The starting design was a nanobody of 125 residues, set against a DUF4089 domain-containing protein from Azospirillum. Every structure and binding effect described here is a computational prediction, with no experimental measurement behind it. Residues are numbered sequentially along each chain, without an antibody numbering scheme.

Target sequence: MPIRYDADLARFEAACTVEDALPLAEWLEATAVPRVDLSACTELHTALLQLLMAARPVVAAGPEDAFLGRVIPLPPTGP

Starting nanobody: QVQLVETGGGLVQAGGSLRLSCAASGRTSIIFAMAWFRQAPGTEREFVALIRRLGGTDYADSVKGRFVISRDNDKNMAYLQMNSLKSEDTAIYYCGAVLIDGGFLRLYGGGYDYWGQGTQVTVSS

Predicted structure:
Amino acid sequence: MPIRYDADLARFEAACTVEDALPLAEWLEATAVPRVDLSACTELHTALLQLLMAARPVVAAGPEDAFLGRVIPLPPTGP
Amino acid sequence: QVQLVETGGGLVQAGGSLRLSCAASGRTSIIFAMAWFRQAPGTEREFVALIRRLGGTDYADSVKGRFVISRDNDKNMAYLQMNSLKSEDTAIYYCGAVLIDGGFLRLYGGGYDYWGQGTQVTVSS
């Protein structure tokens, strides 16, 4: 599977598609302090990106420290 | 599929201003964001500024308040207005693009695809 889950860390590998969205959403809901590793991810479907921006996991590794936040900032957190 | 060309570099005195332009051509509809980076001799390429298709911006701390990024979506242009220039702003400035194609964000090459040849900015004291 292109997303590998190991306790509080999800490792994204290669092309991650919309078919990964439901397992990712369920894992994000079940994990108190989720962490993601994007360093081996080459393509990320926007459905998955939306899940990550809503859940705001810790980005443990990726292209650069602040890349996702610079590219697609979260909307203001509402009440 | 996308080509980027930077223009507007040159020699300027400290405290002066320059405006850089980045022209995108090709499959410009997949460009989600355009960004400026810079690289001085003996250093790594450093993020400067980014503008998203809908107008949101982000800046490196070292340039906040002095540089303004903007874009013209009709012309597929991004601009970097550089004010209050300092000698430490001397670098080759590169334009890069963030692509979303077919619903996928591309993460190759650190997330930025396609780079221009760069434009030299030299700030004299």
């Amino acid at each position: 599977m292109p997303i590998r889950y190991d306790a509080d860390l999800a490792r994204f590998e290669a092309a991650c598609t919309v078919e990964d969205a439901l397992p990712l959403a369920e894992w994000l809901e079940a994990t108190a302090v989720p962490r993601v590793d994007l360093s081996a991810c080459t393509e990320l479907h926007t459905a998955l990106l939306q899940l990550l921006m809503a859940a705001r996991p810790v980005v443990a590794a990726g292209p650069e420290d602040a890349f996702l936040g610079r590219v697609i900032p979260l909307p203001p957190t509402g009440p | 599929q996308v080509q980027l060309v930077e223009t507007g570099g040159g020699l300027v005195q400290a405290g002066g201003s320059l405006r850089l332009s980045c022209a995108a051509s090709g499959r410009t509809s997949i460009i989600f964001a355009m960004a400026w980076f810079r690289q001085a001799p003996g250093t790594e390429r450093e993020f400067v500024a980014l503008i998203r298709r809908l107008g949101g911006t982000d800046y490196a701390d070292s340039v906040k308040g002095r540089f303004v990024i903007s874009r013209d979506n009709d012309k597929n242009m991004a601009y970097l207005q550089m004010n209050s220039l300092k000698s430490e702003d001397t670098a080759i400035y590169y334009c890069g693009a963030v692509l979303i194609d077919g619903g996928f964000l591309r993460l190759y090459g650190g997330g930025y695809d396609y780079w221009g040849q760069g434009t030299q900015v030299t700030v004299s004291s």

The nanobody sat across two neighbouring patches. Its CDR3 ran along the target's strand, E43 to H45, with binder residues G103, L105 and L107 making backbone hydrogen bonds to target T46, L44 and T42. Binder F32, F47, L50, V98 and Y112 covered a helical patch formed by target F67, R70 and V71, where binder D58 made a salt bridge to R70. Each step below swapped nanobody residues in the parent, meaning the best design up to that point.

The first step combined F104W and G110L in CDR3. F104 had rested on target T17 and the strand, while G110 only grazed target F67. The result was a predicted loss, and the pair was dropped. Tryptophan reached further, to target A15 and C16, but leucine found no lasting partner. A wider footprint was evidently not enough, though either swap could have carried the cost.

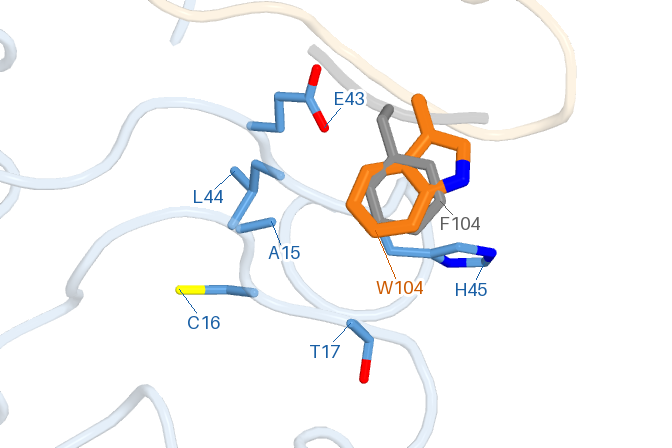
F104W beside target A15 to T17 and E43 to H45, with the old side chain gray, the new one orange and target residues blue. Throughout, dashed lines are the polar contacts of just the one model drawn; the text follows the consensus of the predictions, so the two can differ.

Next came G103L and F104R, replacing the glycine bonded to target T46 and the ring beside the strand. Computed binding went down sharply, and the parent stayed. No reliable complex emerged. Trading an aromatic ring for a flexible, charged side chain while adding bulk next door may have disrupted the pairing with the strand.

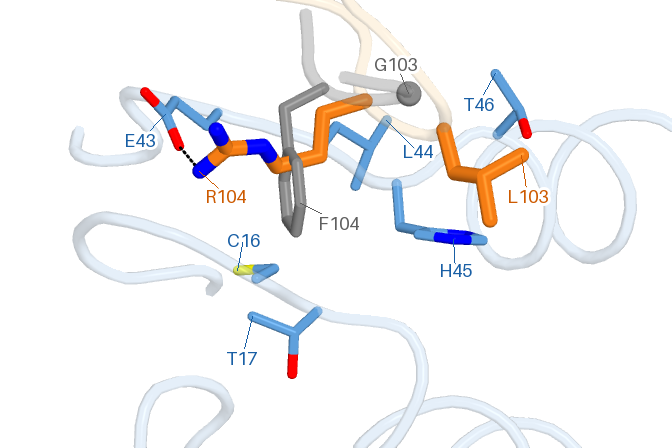
F104R and G103L near target T17 and E43 to T46.

L54W changed a CDR2 leucine that had no steady hold on the target. This swap was predicted to strengthen binding, and the variant became the parent. Tryptophan packed against target T46 and M53, so its large ring probably covered helical surface that leucine could not reach.

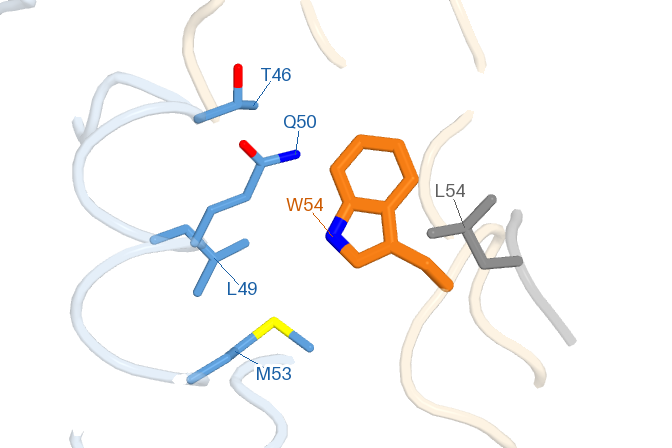
L54W with target T46, L49, Q50 and M53, the old binder laid onto the new pose.

The following step made G55A and Y59P in CDR2 and I100L in CDR3. G55 had brushed target M53 and P73, Y59 had brushed R70, and I100 had packed on T46. Together the swaps were expected to reduce affinity, and none was kept. Alanine met target P73, but binder W54 lost M53. Stiffening CDR2 may have pulled the tryptophan out of place.

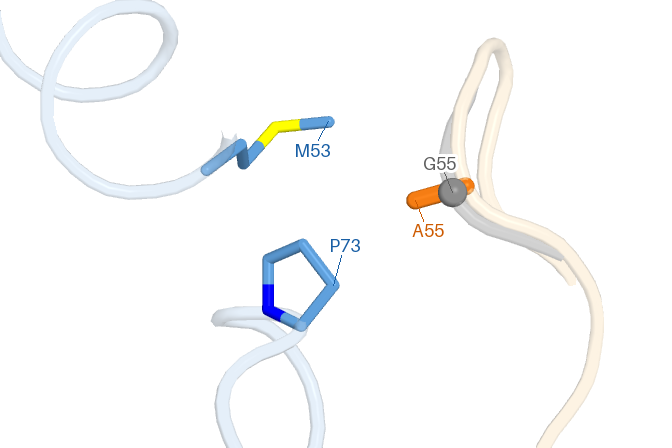
G55A near target M53 and P73.

I100L was then tried alone, again replacing the isoleucine against target T46. It was predicted to be harmless but no improvement, so the parent was retained. Leucine made the same contact, as suits a side chain of equal size and similar chemistry. This pointed to the CDR2 swaps as the source of the preceding loss.

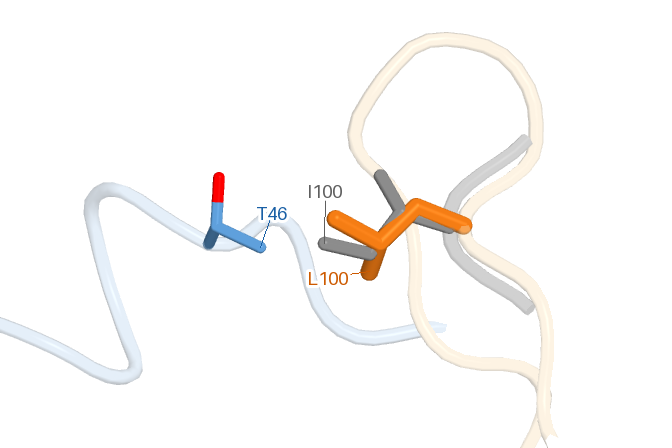
I100L beside target T46.

L50D and Y59R both fell in CDR2. L50 had packed against target F67, R70 and V71, whereas Y59 lay at the fringe of R70. The pair was predicted to weaken binding and was set aside. Aspartate formed a salt bridge with R70, but arginine found no partner, and binder A35, F37 and F47 lost target F67. The new ion pair probably did not repay the loss of nonpolar packing.

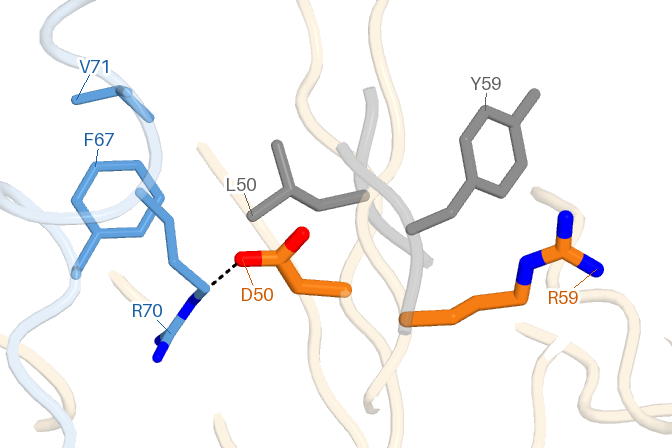
L50D and Y59R with target F67, R70 and V71.

Another step paired R52L in CDR2 with G103P in CDR3. R52 had hydrogen-bonded to the backbone of target R70 and V71 and packed on V71 and P73; G103 had bonded to T46. A large predicted loss followed, leaving the parent in place. The complex could not be modelled with confidence. Proline restricts the backbone and lacks an amide hydrogen, making it a plausible culprit, although the arginine's bonds had also been removed.

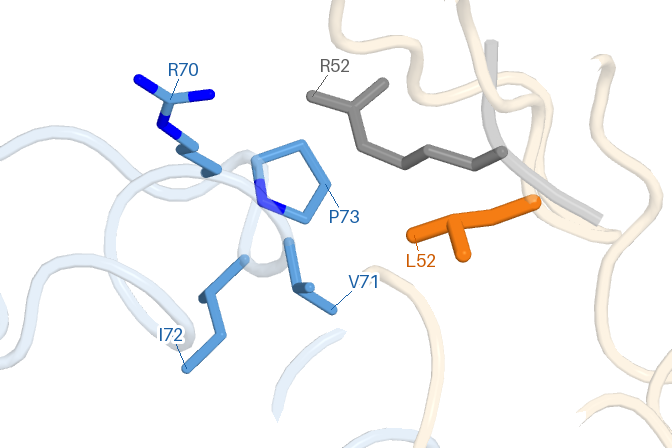
R52L beside target R70 to P73.

G103N, L105K and R106V were made together in CDR3. G103 and L105 had bonded through their backbones to target T46 and L44, and R106 had skimmed T42 and L68. The combination was predicted to be very harmful and was discarded. With no dependable pose, the cause remained uncertain, but the swaps all lay in the segment that paired with the strand.

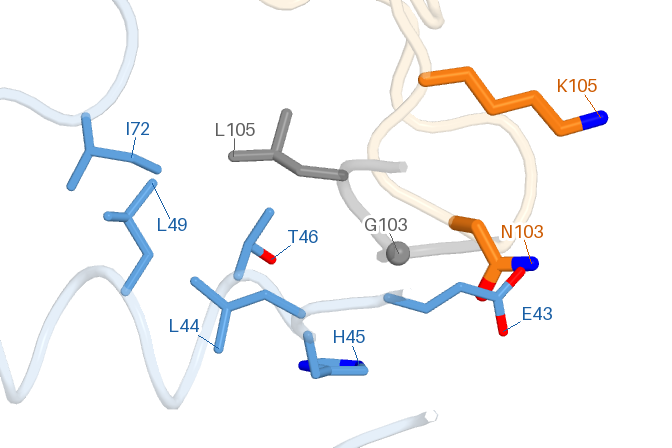
G103N and L105K near target E43 to T46, the variant laid onto the parent's pose.

R52L returned, now with Y108S. The arginine had held the backbone of target R70 and V71, and the CDR3 tyrosine had leaned on T42. Computed binding went up, and both swaps entered the parent. The pose shifted: leucine packed on target F67 and V71, serine only grazed T42, and binder W54 gained a hydrogen bond to target T77. Leucine plausibly suited the nonpolar patch, though the credit could not be divided. Since R52L was tolerated here, G103P looked the likelier cause of the earlier collapse.

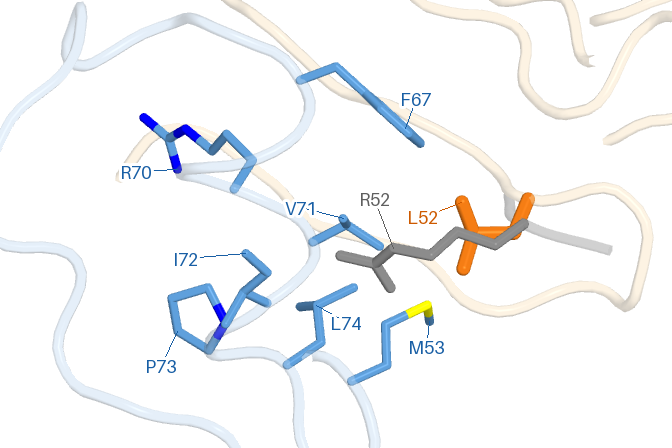
R52L among target M53, F67 and R70 to L74.

F104Y added a hydroxyl to the ring lying on target T17, E43, L44 and H45. Predicted affinity was essentially unchanged, and phenylalanine stayed. Tyrosine kept most of that packing but lost E43, and binder W54 lost its bond to target T77. The site appeared to accept a similar ring without rewarding the hydroxyl.

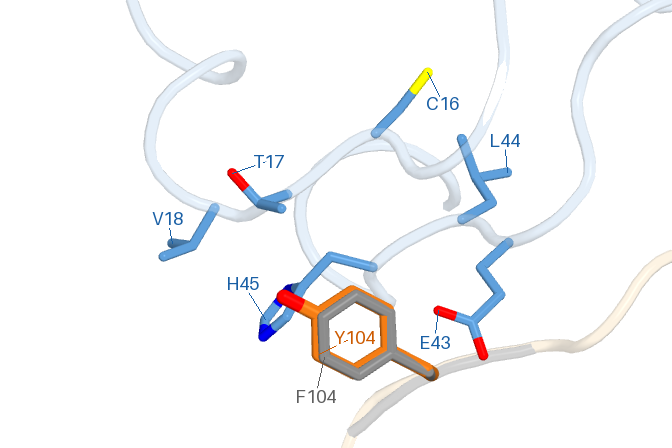
F104Y with target C16 to V18 and E43 to H45.

The next swaps were L52T, Y59H and L105N. L52 had packed on target F67 and V71, Y59 had bonded through its backbone to R70, and L105 had bonded to L44 while touching F67 and L68. They were expected to reduce affinity greatly and were not carried forward. No trustworthy pose remained. Making both leucines polar may have weakened the nonpolar cover around target F67.

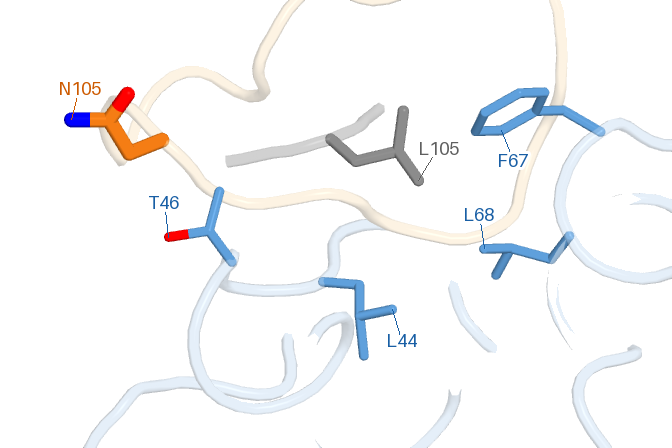
L105N near target L44, T46, F67 and L68, the variant laid onto the parent's pose.

G103D and F104M revisited the glycine bonded to target T46 and the ring against T17 and the strand. This step was predicted to weaken binding, so the parent stood. Aspartate preserved the backbone bond and added packing on H45, whereas methionine failed to reach T17. Losing the ring seemed the likelier cost, although binder L50, W54 and I100 also lost contacts.

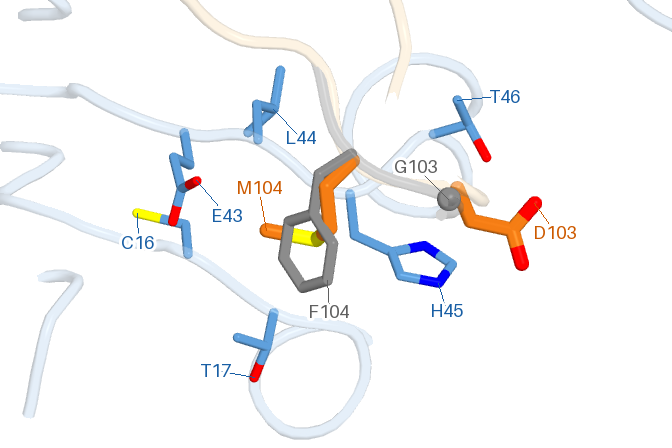
F104M and G103D with target T17 and E43 to T46.

I100Y and L107E altered CDR3 at separate points. I100 had packed on target T46, and L107 had nestled against C41, T42 and L68 while bonding to the T42 backbone. Computed binding fell steeply, and both were dropped. The variant had no convincing pose. A carboxylate would be costly to bury where the leucine had sat, and tyrosine may also have crowded T46.

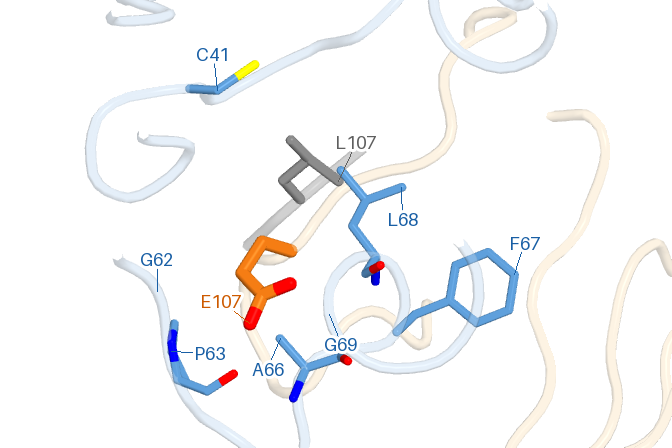
L107E near target C41, P63, F67 and L68, the variant laid onto the parent's pose.

L107H replaced the same leucine at target C41, T42 and L68, alongside G110P, whose glycine had made a backbone bond to F67. The outcome was a large predicted loss, and the parent was kept. Histidine hydrogen-bonded to target D65 but gave up the leucine's packing and the T42 bond, while proline made no steady contact. The new polar interaction was apparently a poor exchange for those anchors.

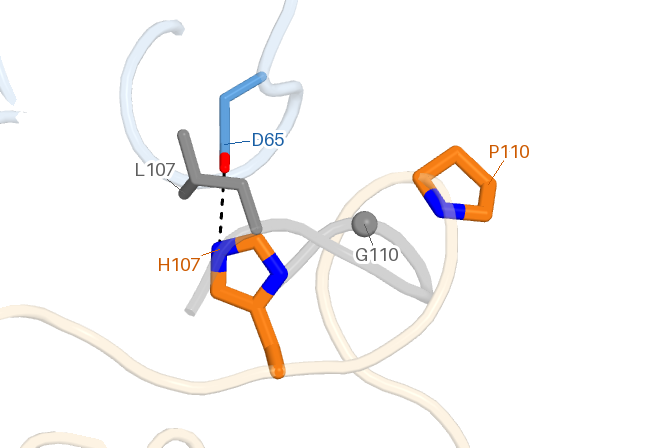
L107H and G110P with target D65, the old binder laid onto the new pose.

G103D was next combined with G111P and Y112V. G103 had bonded to target T46, G111 had skimmed F67, and Y112 had packed on F67. The set was expected to enhance affinity and became the parent. In a shifted pose, aspartate touched target H45 and kept the T46 bond, proline packed on D65 and F67, and valine stayed on F67. Binder A35 and F37 regained F67 as F32, A33 and L52 left it. Proline may have steadied the loop, but no swap was tested alone.

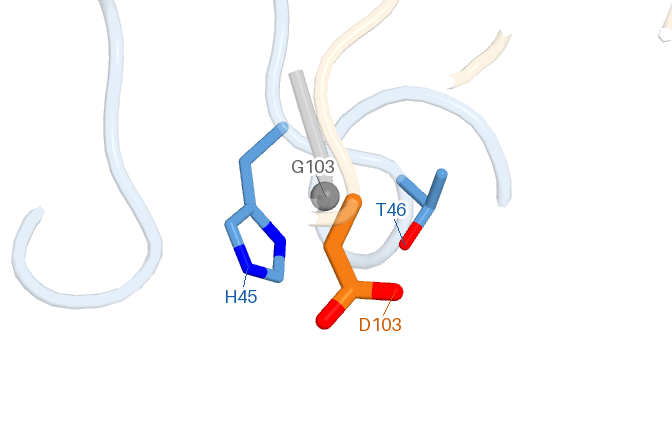
G103D beside target H45 and T46.

R106Y and S108I flanked binder L107. R106 had only brushed target T42 and L68, and S108 had packed on T42. These swaps were predicted to be strongly harmful and were abandoned. No reliable pose was found, and the modest original contacts did not explain so large an effect.

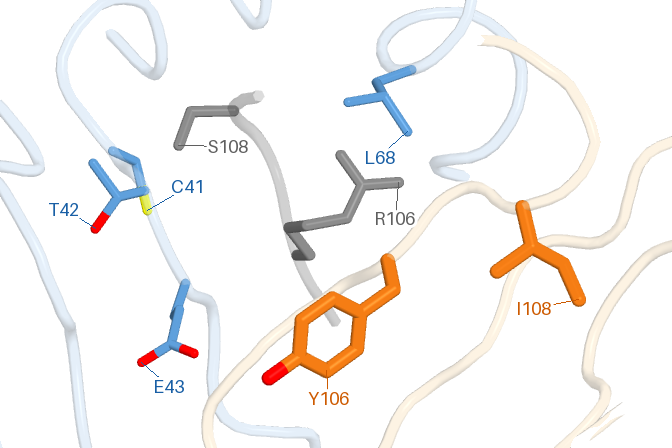
S108I and R106Y near target C41 to E43 and L68, the variant laid onto the parent's pose.

R53I and G56N changed CDR2 residues that had no steady contact with the target. The pair gave a predicted gain and passed into the parent. Neither new side chain engaged the target either. However, binder F32 gained target P73, A33 gained V71, and D103 added a bond to T46, while L107 lost packing on T42. Any benefit was probably indirect, perhaps through loop shape.

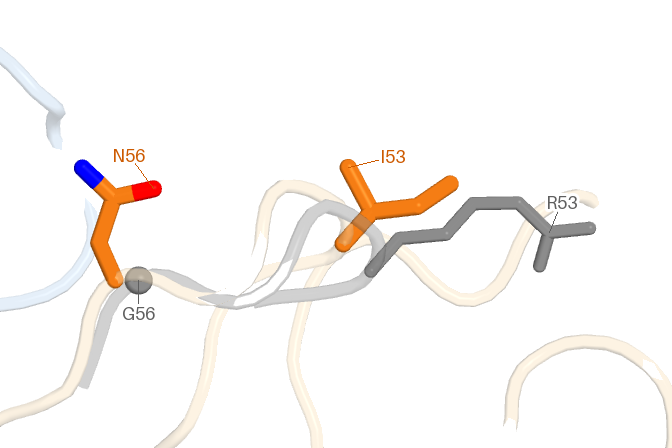
R53I and G56N, with no target residue close enough to be drawn.

S108Y restored the original tyrosine, together with G110S. S108 had packed on target T42, and G110 had grazed D65 and L68. Computed binding went down markedly, so the parent remained. Tyrosine still met T42, but the new serine had no stable partner, and binder F32 and W54 lost target P73. Every replacement of G110 had accompanied a predicted loss, suggesting that the loop needed glycine's flexibility, though none was isolated.

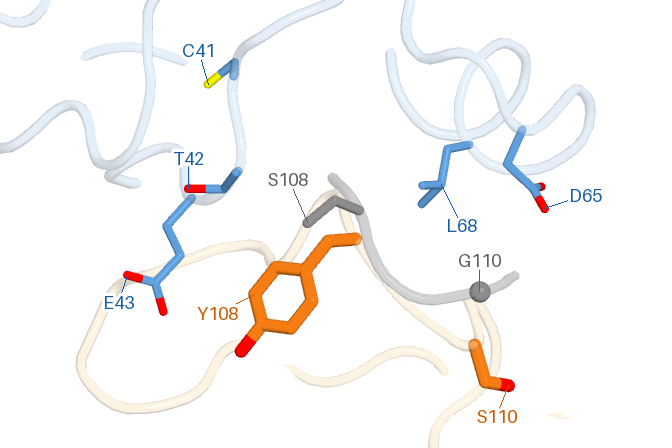
S108Y and G110S with target C41 to E43, D65 and L68.

The best design overall therefore carried R52L, R53I, L54W, G56N, G103D, Y108S, G111P and Y112V. It had a confidently modelled interface and was predicted to bind far better than the start.

Final nanobody: QVQLVETGGGLVQAGGSLRLSCAASGRTSIIFAMAWFRQAPGTEREFVALILIWGNTDYADSVKGRFVISRDNDKNMAYLQMNSLKSEDTAIYYCGAVLIDGDFLRLSGGPVDYWGQGTQVTVSS

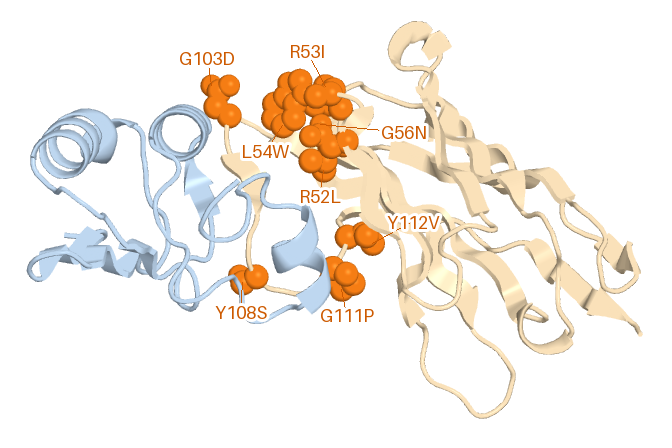
The final complex, with the target pale blue, the binder pale orange and side chains that differ from the start as orange spheres.

For this target, the predictions favored a CDR3 whose backbone paired with target T42, L44 and T46 through binder positions 107, 105 and 103. The preferred side chains there were leucine at 105 and 107 and phenylalanine or tyrosine at 104, with isoleucine or leucine at 100 against target T46. Position 103 accommodated glycine or aspartate. Around target F67, R70 and V71, the predictions favored nonpolar cover from binder F32, F37, F47, L50, L52, V98, P111 and V112, with D58 supplying the salt bridge to R70. Tryptophan at 54, reaching target M53 and P73, was the only swap predicted to be helpful on its own.

The predictions argued against polar or charged replacements for the interface leucines, proline at 103, loss of the ring at 104 and replacement of G110, although all of these were tried only in combination. A new salt bridge or hydrogen bond was not expected to pay when it came at the expense of nonpolar packing or the backbone pairing with the strand.